Nanobody designs against the C-terminal domain of DnaA

The starting nanobody covered a mostly helical surface on a bacterial protein containing the C-terminal domain of the replication initiator DnaA. The patch combined hydrophobic side chains and a histidine with several charged residues. Every structure and every judgment of binding here was computed, and none was measured.

Target sequence: MPDHIHKEIPQQRSLGKSVEPEKVLEKAAGILNCDLDDIRHLRRISRSTKDDRDLLVYLIWKTCMLPNKGTGRLFGMTYSAVSHILSSMRTRMQKEYDLRAKYKHIYSLCKM

Starting nanobody: EVQLVESGGGLVQAGGSLRLSCVASGITIRNSVLAWYRQPPGNERDWVATIRKRLIYYADSVKGRFTVSRDNAKNTLYLQMNSLEPEDTATYYCWDLKRTIWGQGTLVTVSS

This is the structural model for those sequences.
């Protein structure tokens, strides 16, 4: 398993553990050109915006190591909504090359 | 249908310059997050540069030598490559982050 993508303990600390989750989220959303106010306040959002939201939820959870409740507060959603998104995204990351490439691209830009 | 078409590749001597073009259709590049990637022979695709709004990000290996620009009227993204080295030899791809769409690529060969 690549050291910087996901390690059980140390490598995520350079991105998530040493920085505030809100700052990571703002940077990642900016890279996606994704409106966080729409995500947090509008319950009816386009499919494209939903896909980006789900990717951001996954990124924050994986790199900042927040529990689902804390992740929910960042996005204005319930614990159970976060849990559902993460379950779906984990499966999609295993199956979809383009989604993994998009994730890796955003992650790399966030390190800069 | 969204398409990205690269052109401008060719054979060039070390120290030389080339300008690559990526013509987009089906999207407006002004509002898109676009990137250049390259795939050296027998290797994986490597990130080169990304443009988002007025922000341009470069891989360390190309900073100072490569410049990204846009022509919104022509819906075209450019990569100006200066001071080319043999390790810059690769197929260069244009990529749309949001839709994860790749162009077909244009080959750049830098001879010593």
């Amino acid at each position: 398993m690549p050291d910087h993508i996901h390690k059980e303990i140390p490598q995520q600390r350079s991105l998530g553990k040493s920085v505030e989750p809100e700052k990571v989220l703002e940077k990642a959303a900016g890279i996606l050109n994704c409106d966080l106010d729409d995500i947090r306040h509008l319950r009816r959002i386009s499919r494209s915006t939903k896909d980006d939201r789900d990717l951001l939820v996954y990124l924050i959870w994986k790199t900042c190591m927040l529990p689902n409740k804390g992740t929910g507060r960042l996005f204005g959603m319930t614990y159970s909504a976060v849990s559902h998104i993460l379950s779906s995204m984990r499966t999609r990351m295993q199956k979809e090359y383009d989604l993994r490439a998009k994730y890796k691209h955003i992650y790399s830009l966030c390190k800069m | 249908e969204v398409q990205l078409v690269e052109s401008g590749g060719g054979l060039v001597q070390a120290g030389g310059s080339l300008r690559l073009s990526c013509v987009a259709s089906g999207i407006t590049i002004r509002n898109s997050v676009l990137a250049w990637y390259r795939q050296p022979p027998g290797n994986e695709r490597d990130w080169v540069a990304t443009i988002r709004k007025r922000l341009i990000y470069y891989a360390d290996s190309v900073k100072g030598r490569f410049t990204v620009s846009r022509d919104n009227a022509k819906n075209t993204l450019y990569l100006q490559m200066n001071s080319l080295e043999p390790e810059d030899t690769a197929t260069y791809y244009c990529w749309d982050l949001k839709r994860t769409i790749w162009g077909q690529g244009t080959l750049v060969t830098v001879s010593s």

Residues are numbered sequentially along each chain, without an antibody numbering scheme. Each mutant was built on and compared with the template, the best design up to that point. All swaps were in the binder.

Mutant 1. With K53L, Y57P and Y58N in CDR2, the design was expected to be a much weaker binder. In the template, Tyr57 lay against target Leu109, while Lys53 and Tyr58 only grazed target Asn33 and Met112. The mutant could not be placed reliably, and no single swap could be blamed.

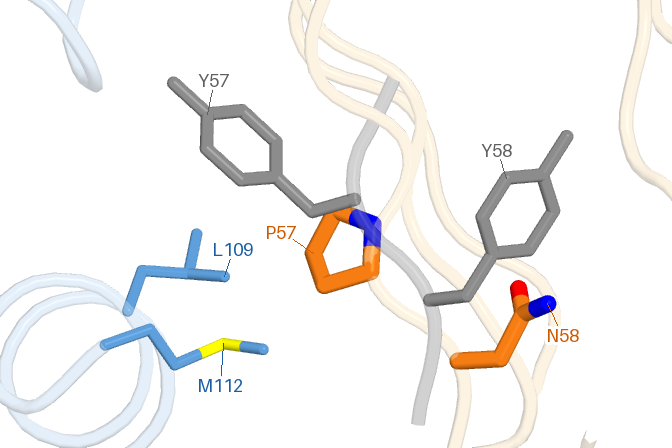
Y57P and Y58N near target Leu109 and Met112, with old side chains gray, new ones orange and target residues blue. Dashes in these pictures mark polar contacts in a single prediction; the description keeps to bonds found in a majority of the models.

Mutant 2. R52S in CDR2, with K98Q and T100K in CDR3, gave what was expected to be a far weaker binder. Binder Arg52 had hydrogen-bonded to the backbone of target Gly30, Lys98 had formed a salt bridge with target Asp52, and Thr100 had rested on target Asp98 and Lys102. No dependable complex emerged. Glutamine cannot form a salt bridge, but that swap was not isolated.

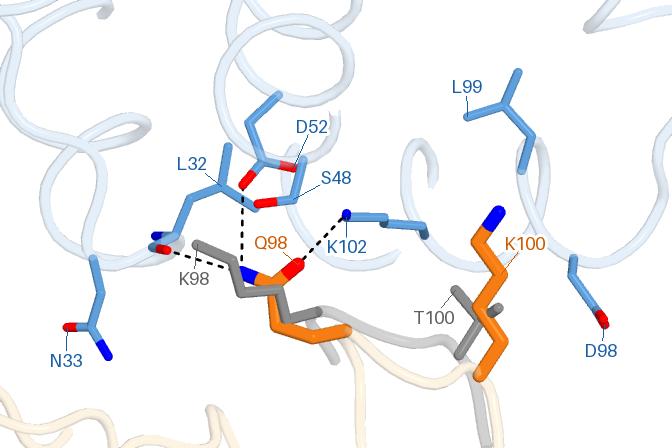
K98Q and T100K beside target Asp52, Asp98 and Lys102.

Mutant 3. A35H in CDR1 was expected to make a much weaker binder. The alanine had just reached target His105, and with histidine the binding mode became uncertain. There was probably too little room for a ring.

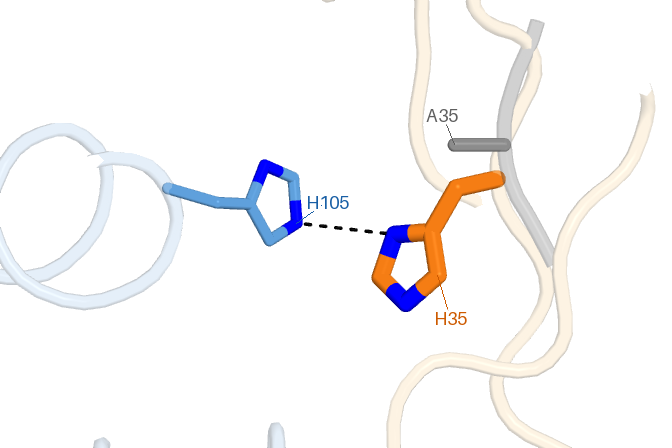
A35H next to target His105.

Mutant 4. After V33I, also in CDR1, a far weaker binder was expected. The valine had brushed target Ile31, and the mutant found no convincing placement. Crowding was possible, though so slight a contact hardly explained so large a loss.

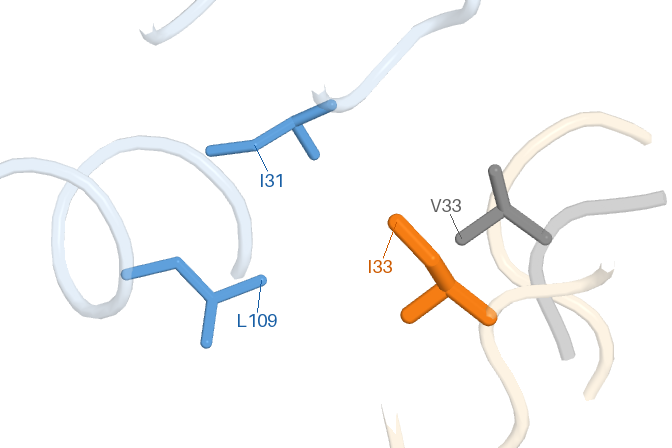
V33I near target Ile31 and Leu109.

Mutant 5. The CDR3 swap T100S was expected to yield a weaker binder. Threonine had contacted target Asp98 and Lys102, whereas serine reached only Asp98. The missing methyl group had presumably packed against the lysine's hydrocarbon stem.

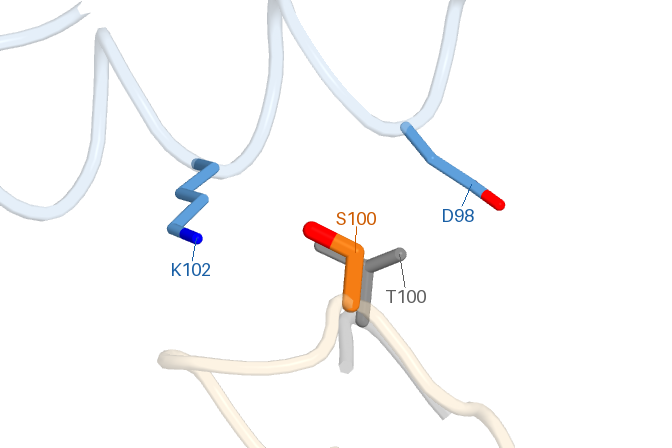
T100S with target Asp98 and Lys102.

Mutant 6. Combining V33I, T50Y and T100G produced a design expected to be a much weaker binder. It had no reliable docked structure, whereas the template's Thr50, in CDR2, had hydrogen-bonded to target His105. V33I had been damaging alone, so little could be learned about the other swaps.

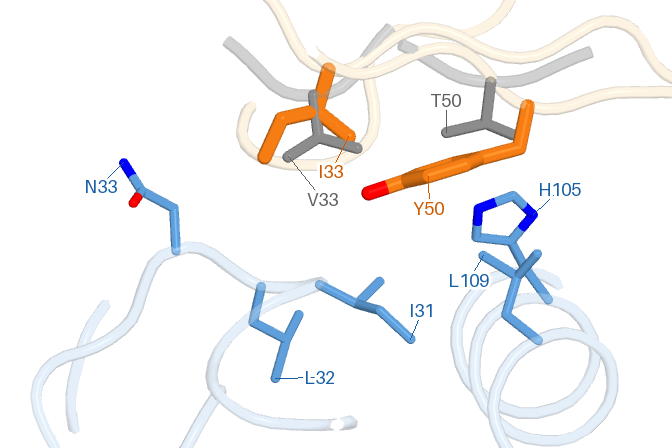
T50Y and V33I near target Ile31, His105 and Leu109.

Mutant 7. With V33T in CDR1, the design was expected to be a stronger binder. Where valine had merely brushed target Ile31, threonine hydrogen-bonded to that residue's backbone. The side chains are nearly the same shape, so the hydroxyl probably satisfied a backbone group without demanding more space. This mutant became the template.

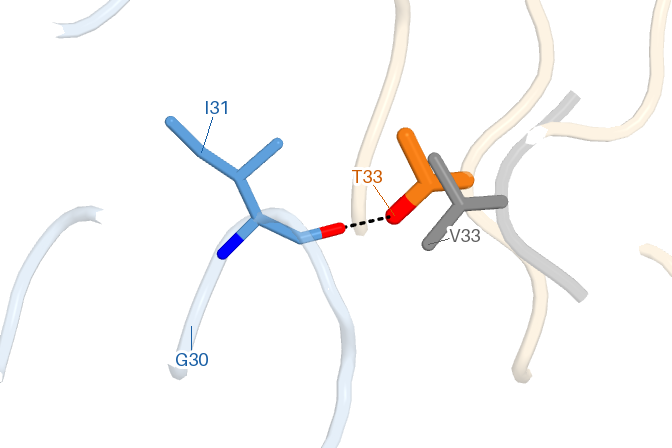
V33T beside target Gly30 and Ile31.

Mutant 8. L97D in CDR3 left a design expected to be a far weaker binder. The leucine had nestled against target Lys102, His105 and Ile106, and no credible complex formed with aspartate. Burying a short, charged side chain there was probably costly, despite the nearby lysine.

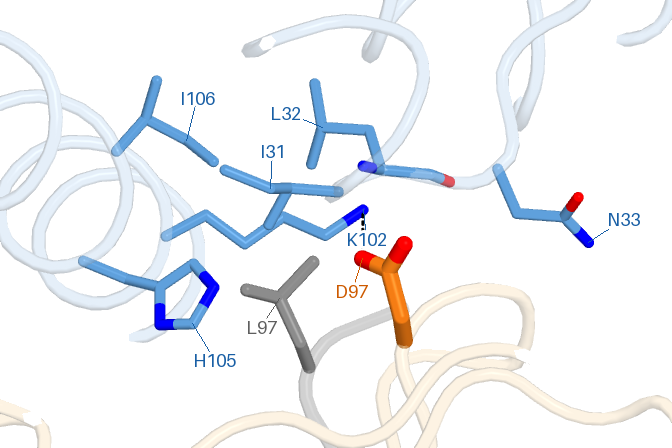
L97D among target Ile31, Lys102, His105 and Ile106.

Mutant 9. For T50W in CDR2, a much weaker binder was expected. In this template Thr50 both hydrogen-bonded to target His105 and fitted against His105 and Leu109. The mutant's placement was uncertain, suggesting that the bulky indole did not fit the threonine's space.

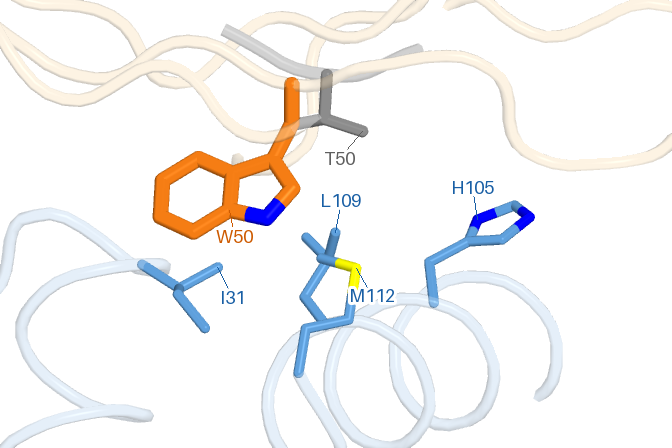
T50W near target His105 and Leu109.

Mutant 10. The design carrying Y58H, K98N and T100D was expected to be a far weaker binder. Tyr58 had hardly contacted target Met112, but the other swaps removed the lysine paired with target Asp52 and put an acid where Thr100 had met target Asp98. Either might explain why no trustworthy complex resulted.

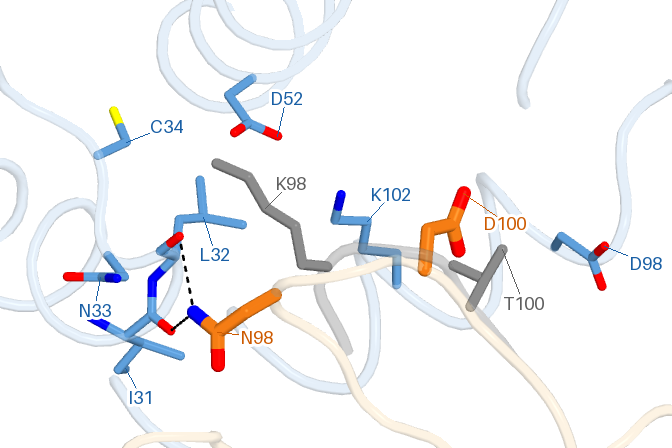
K98N and T100D near target Asp52, Asp98 and Lys102.

Mutant 11. R52F, Y57W and T100A together were expected to give a much weaker binder. Phe52 still lay on target Gly30 and Ile31 but lacked arginine's hydrogen bond to the Gly30 backbone. Trp57 kept tyrosine's contacts with target Leu109 and Met112, while Ala100 lost target Lys102, as serine had. Binder Trp47 also left target Leu109. New hydrogen bonds from binder Lys98 to the backbone of target Leu32 and Asn33 apparently did not compensate.

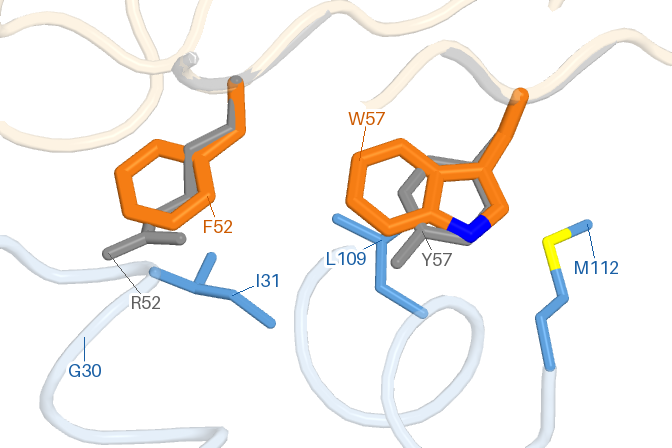
R52F and Y57W with target Gly30, Ile31, Leu109 and Met112, the old binder overlaid on the new pose.

Mutant 12. On its own, Y57I in CDR2 was expected to produce a far weaker binder. Isoleucine still reached target Leu109 and Met112, but the nanobody shifted. Despite new contacts elsewhere, framework Trp47 lost both those residues, and binder Asn31 lost its backbone hydrogen bond to target Asn33. A broad ring at position 57 may have helped hold the orientation.

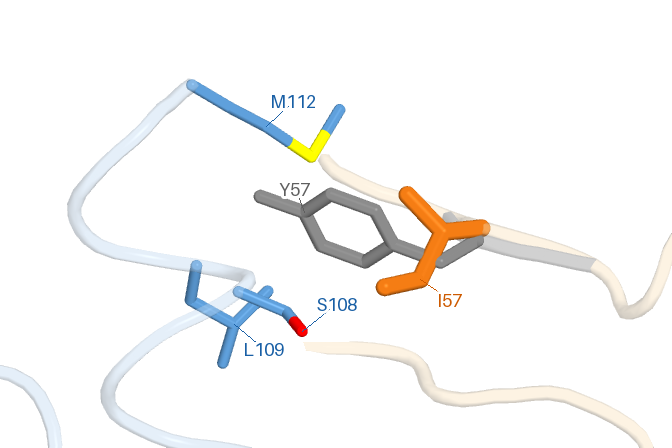
Y57I with target Leu109 and Met112, the old binder overlaid on the new pose.

Mutant 13. A design with W95V in CDR3 was expected to be a much weaker binder. The tryptophan had lain against target His105, and the valine mutant could not be docked with confidence. Valine was probably too small to replace that aromatic surface.

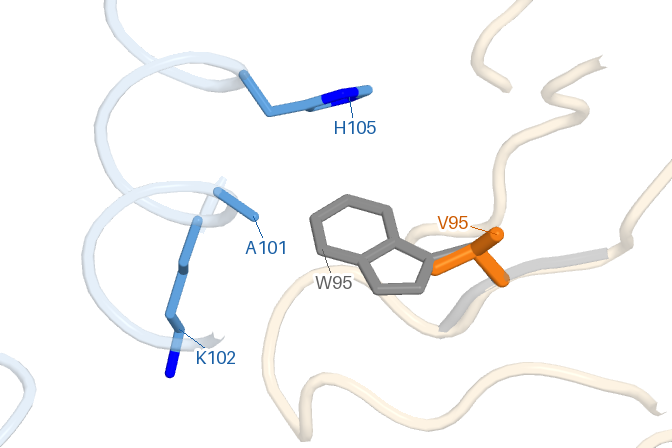
W95V near target Ala101, Lys102 and His105, the mutant overlaid on the earlier pose.

Mutant 14. The CDR2 swaps R52N, R54D and Y57W gave a design expected to be a stronger binder. Asn52 gave up arginine's packing on target Gly30 and Ile31, but kept the Gly30 backbone hydrogen bond and added one to target Asn33, which binder Thr33 now bonded as well. Trp57 extended tyrosine's coverage of target Leu109 and Met112 to Ile31. Neither residue at position 54 made steady contact. The credit could not be divided, and Y57W had also appeared in the unfavorable mutant 11. All three swaps entered the template.

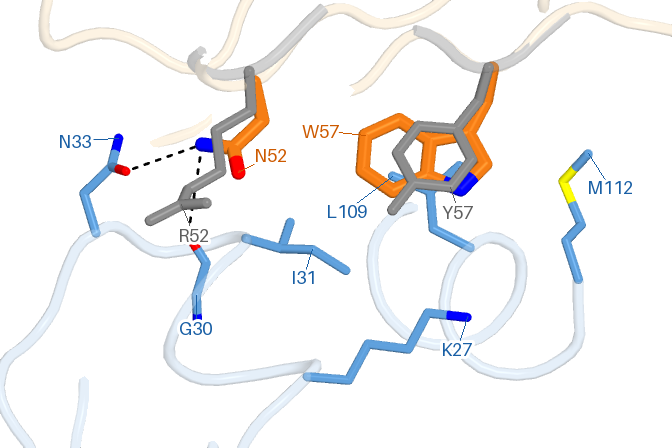
Y57W and R52N with target Gly30, Ile31, Asn33, Leu109 and Met112.

Mutant 15. With L97M in CDR3, a weaker binder was expected. Methionine retained target His105 and Ile106 and reached Ile31 and Leu32, but lost Lys102. Branched leucine may have filled this hydrophobic site more snugly than the longer, more flexible chain.

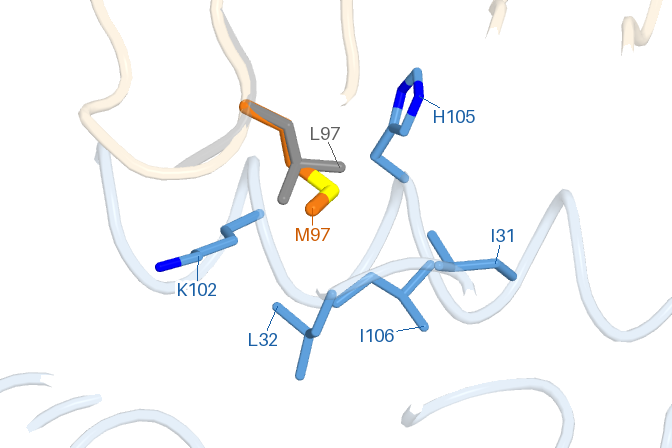
L97M among target Ile31, Leu32, Lys102, His105 and Ile106, the old binder overlaid on the new pose.

Mutant 16. T50R in CDR2 was expected to make a far weaker binder. Arginine preserved threonine's interactions with target His105 and Leu109 and added a hydrogen bond to target Ser108. However, the nanobody moved, and binder Asn31 and Thr33 lost their hydrogen bonds to the target's Ile31 and Asn33 region. The long side chain seemed to gain locally at the expense of the overall fit.

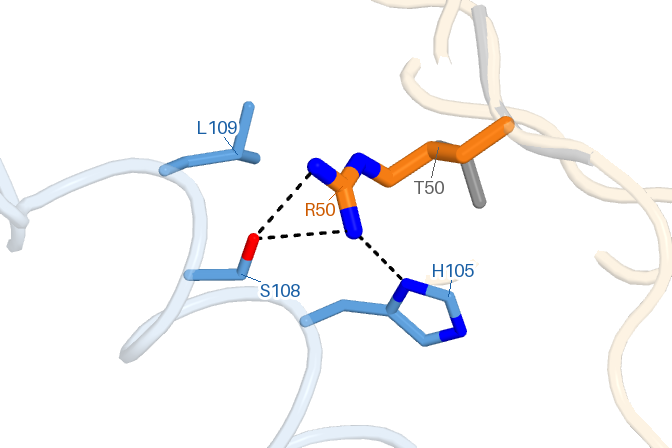
T50R with target His105, Ser108 and Leu109, the old binder overlaid on the new pose.

Mutant 17. A35W, W57I and T100Y, one in each CDR, yielded a design expected to be a much weaker binder. No reliable complex was found. Large rings had replaced small residues beside target His105 and Asp98, and the tryptophan covering target Ile31, Leu109 and Met112 was gone. Mutants 3 and 12 had raised similar concerns, but the effects were inseparable here.

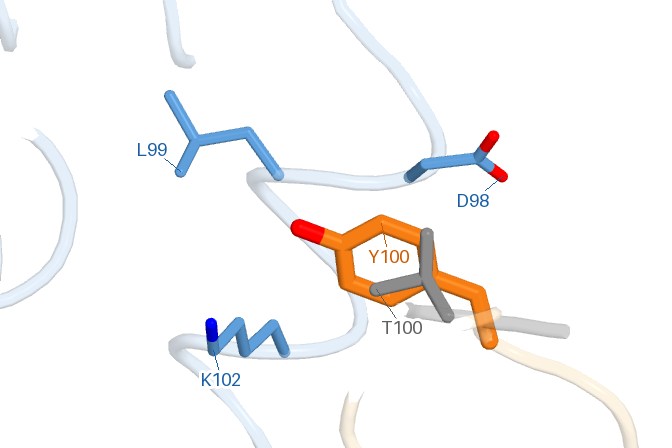
T100Y near target Asp98, Leu99 and Lys102.

Mutant 18. With T33Y, T50A and N52D, the design was expected to be a far weaker binder. Tyr33 contacted target Ile31, His105 and Leu109 and hydrogen-bonded to His105, but lacked threonine's bonds to the Ile31 backbone and Asn33. Binder Ala50 and Asp52 lost their predecessors' hydrogen bonds and only skimmed target His105 and Gly30, respectively. The added aromatic contact apparently could not replace the polar network.

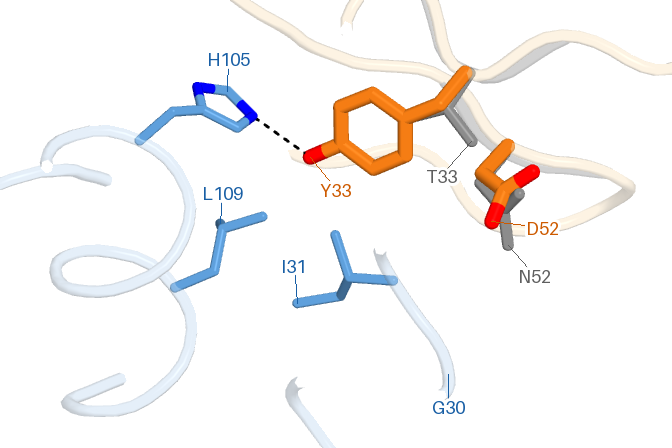
T33Y and N52D with target Gly30, Ile31, His105 and Leu109, the old binder overlaid on the new pose.

The best design was mutant 14, carrying V33T, R52N, R54D and Y57W. It was expected to be a much stronger binder than the starting nanobody, and its interface was predicted with confidence.

Final nanobody: EVQLVESGGGLVQAGGSLRLSCVASGITIRNSTLAWYRQPPGNERDWVATINKDLIWYADSVKGRFTVSRDNAKNTLYLQMNSLEPEDTATYYCWDLKRTIWGQGTLVTVSS

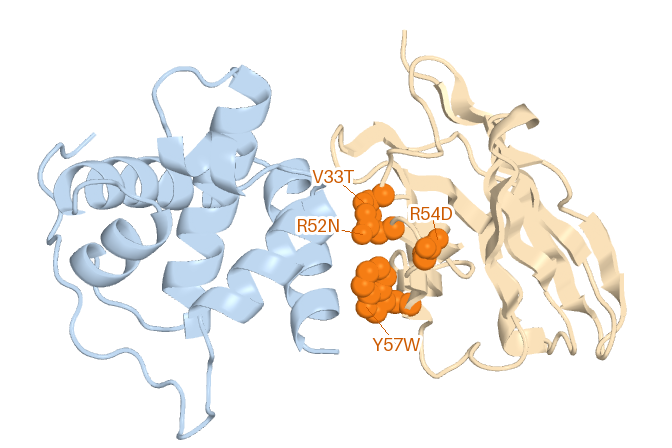
The final complex, with the target pale blue, the binder pale orange and side chains that differ from the start as orange spheres.

The predictions favored a binder that surrounded target His105 with framework Tyr37, Trp95, a compact, hydrogen-bonding Thr50 and a hydrophobic Leu97, which also met target Lys102 and Ile106. Target Leu109 and Met112 were best covered by aromatic side chains, binder Trp47 and Trp57. Along target Gly30, Ile31 and Asn33, the preferred design used small, neutral hydrogen-bonding residues, binder Thr33 and Asn52, supported by the backbone of binder Asn31. Binder Thr100 suited target Asp98 and Lys102, and binder Lys98 paired with target Asp52, although that lysine was never changed alone.

The predictions disfavored larger side chains at binder positions 33, 35 and 50, aspartate or methionine at 97, isoleucine at 57, and trimming Trp95 or Thr100. New contacts did not pay off when they came with a shift that broke the existing hydrogen bonds.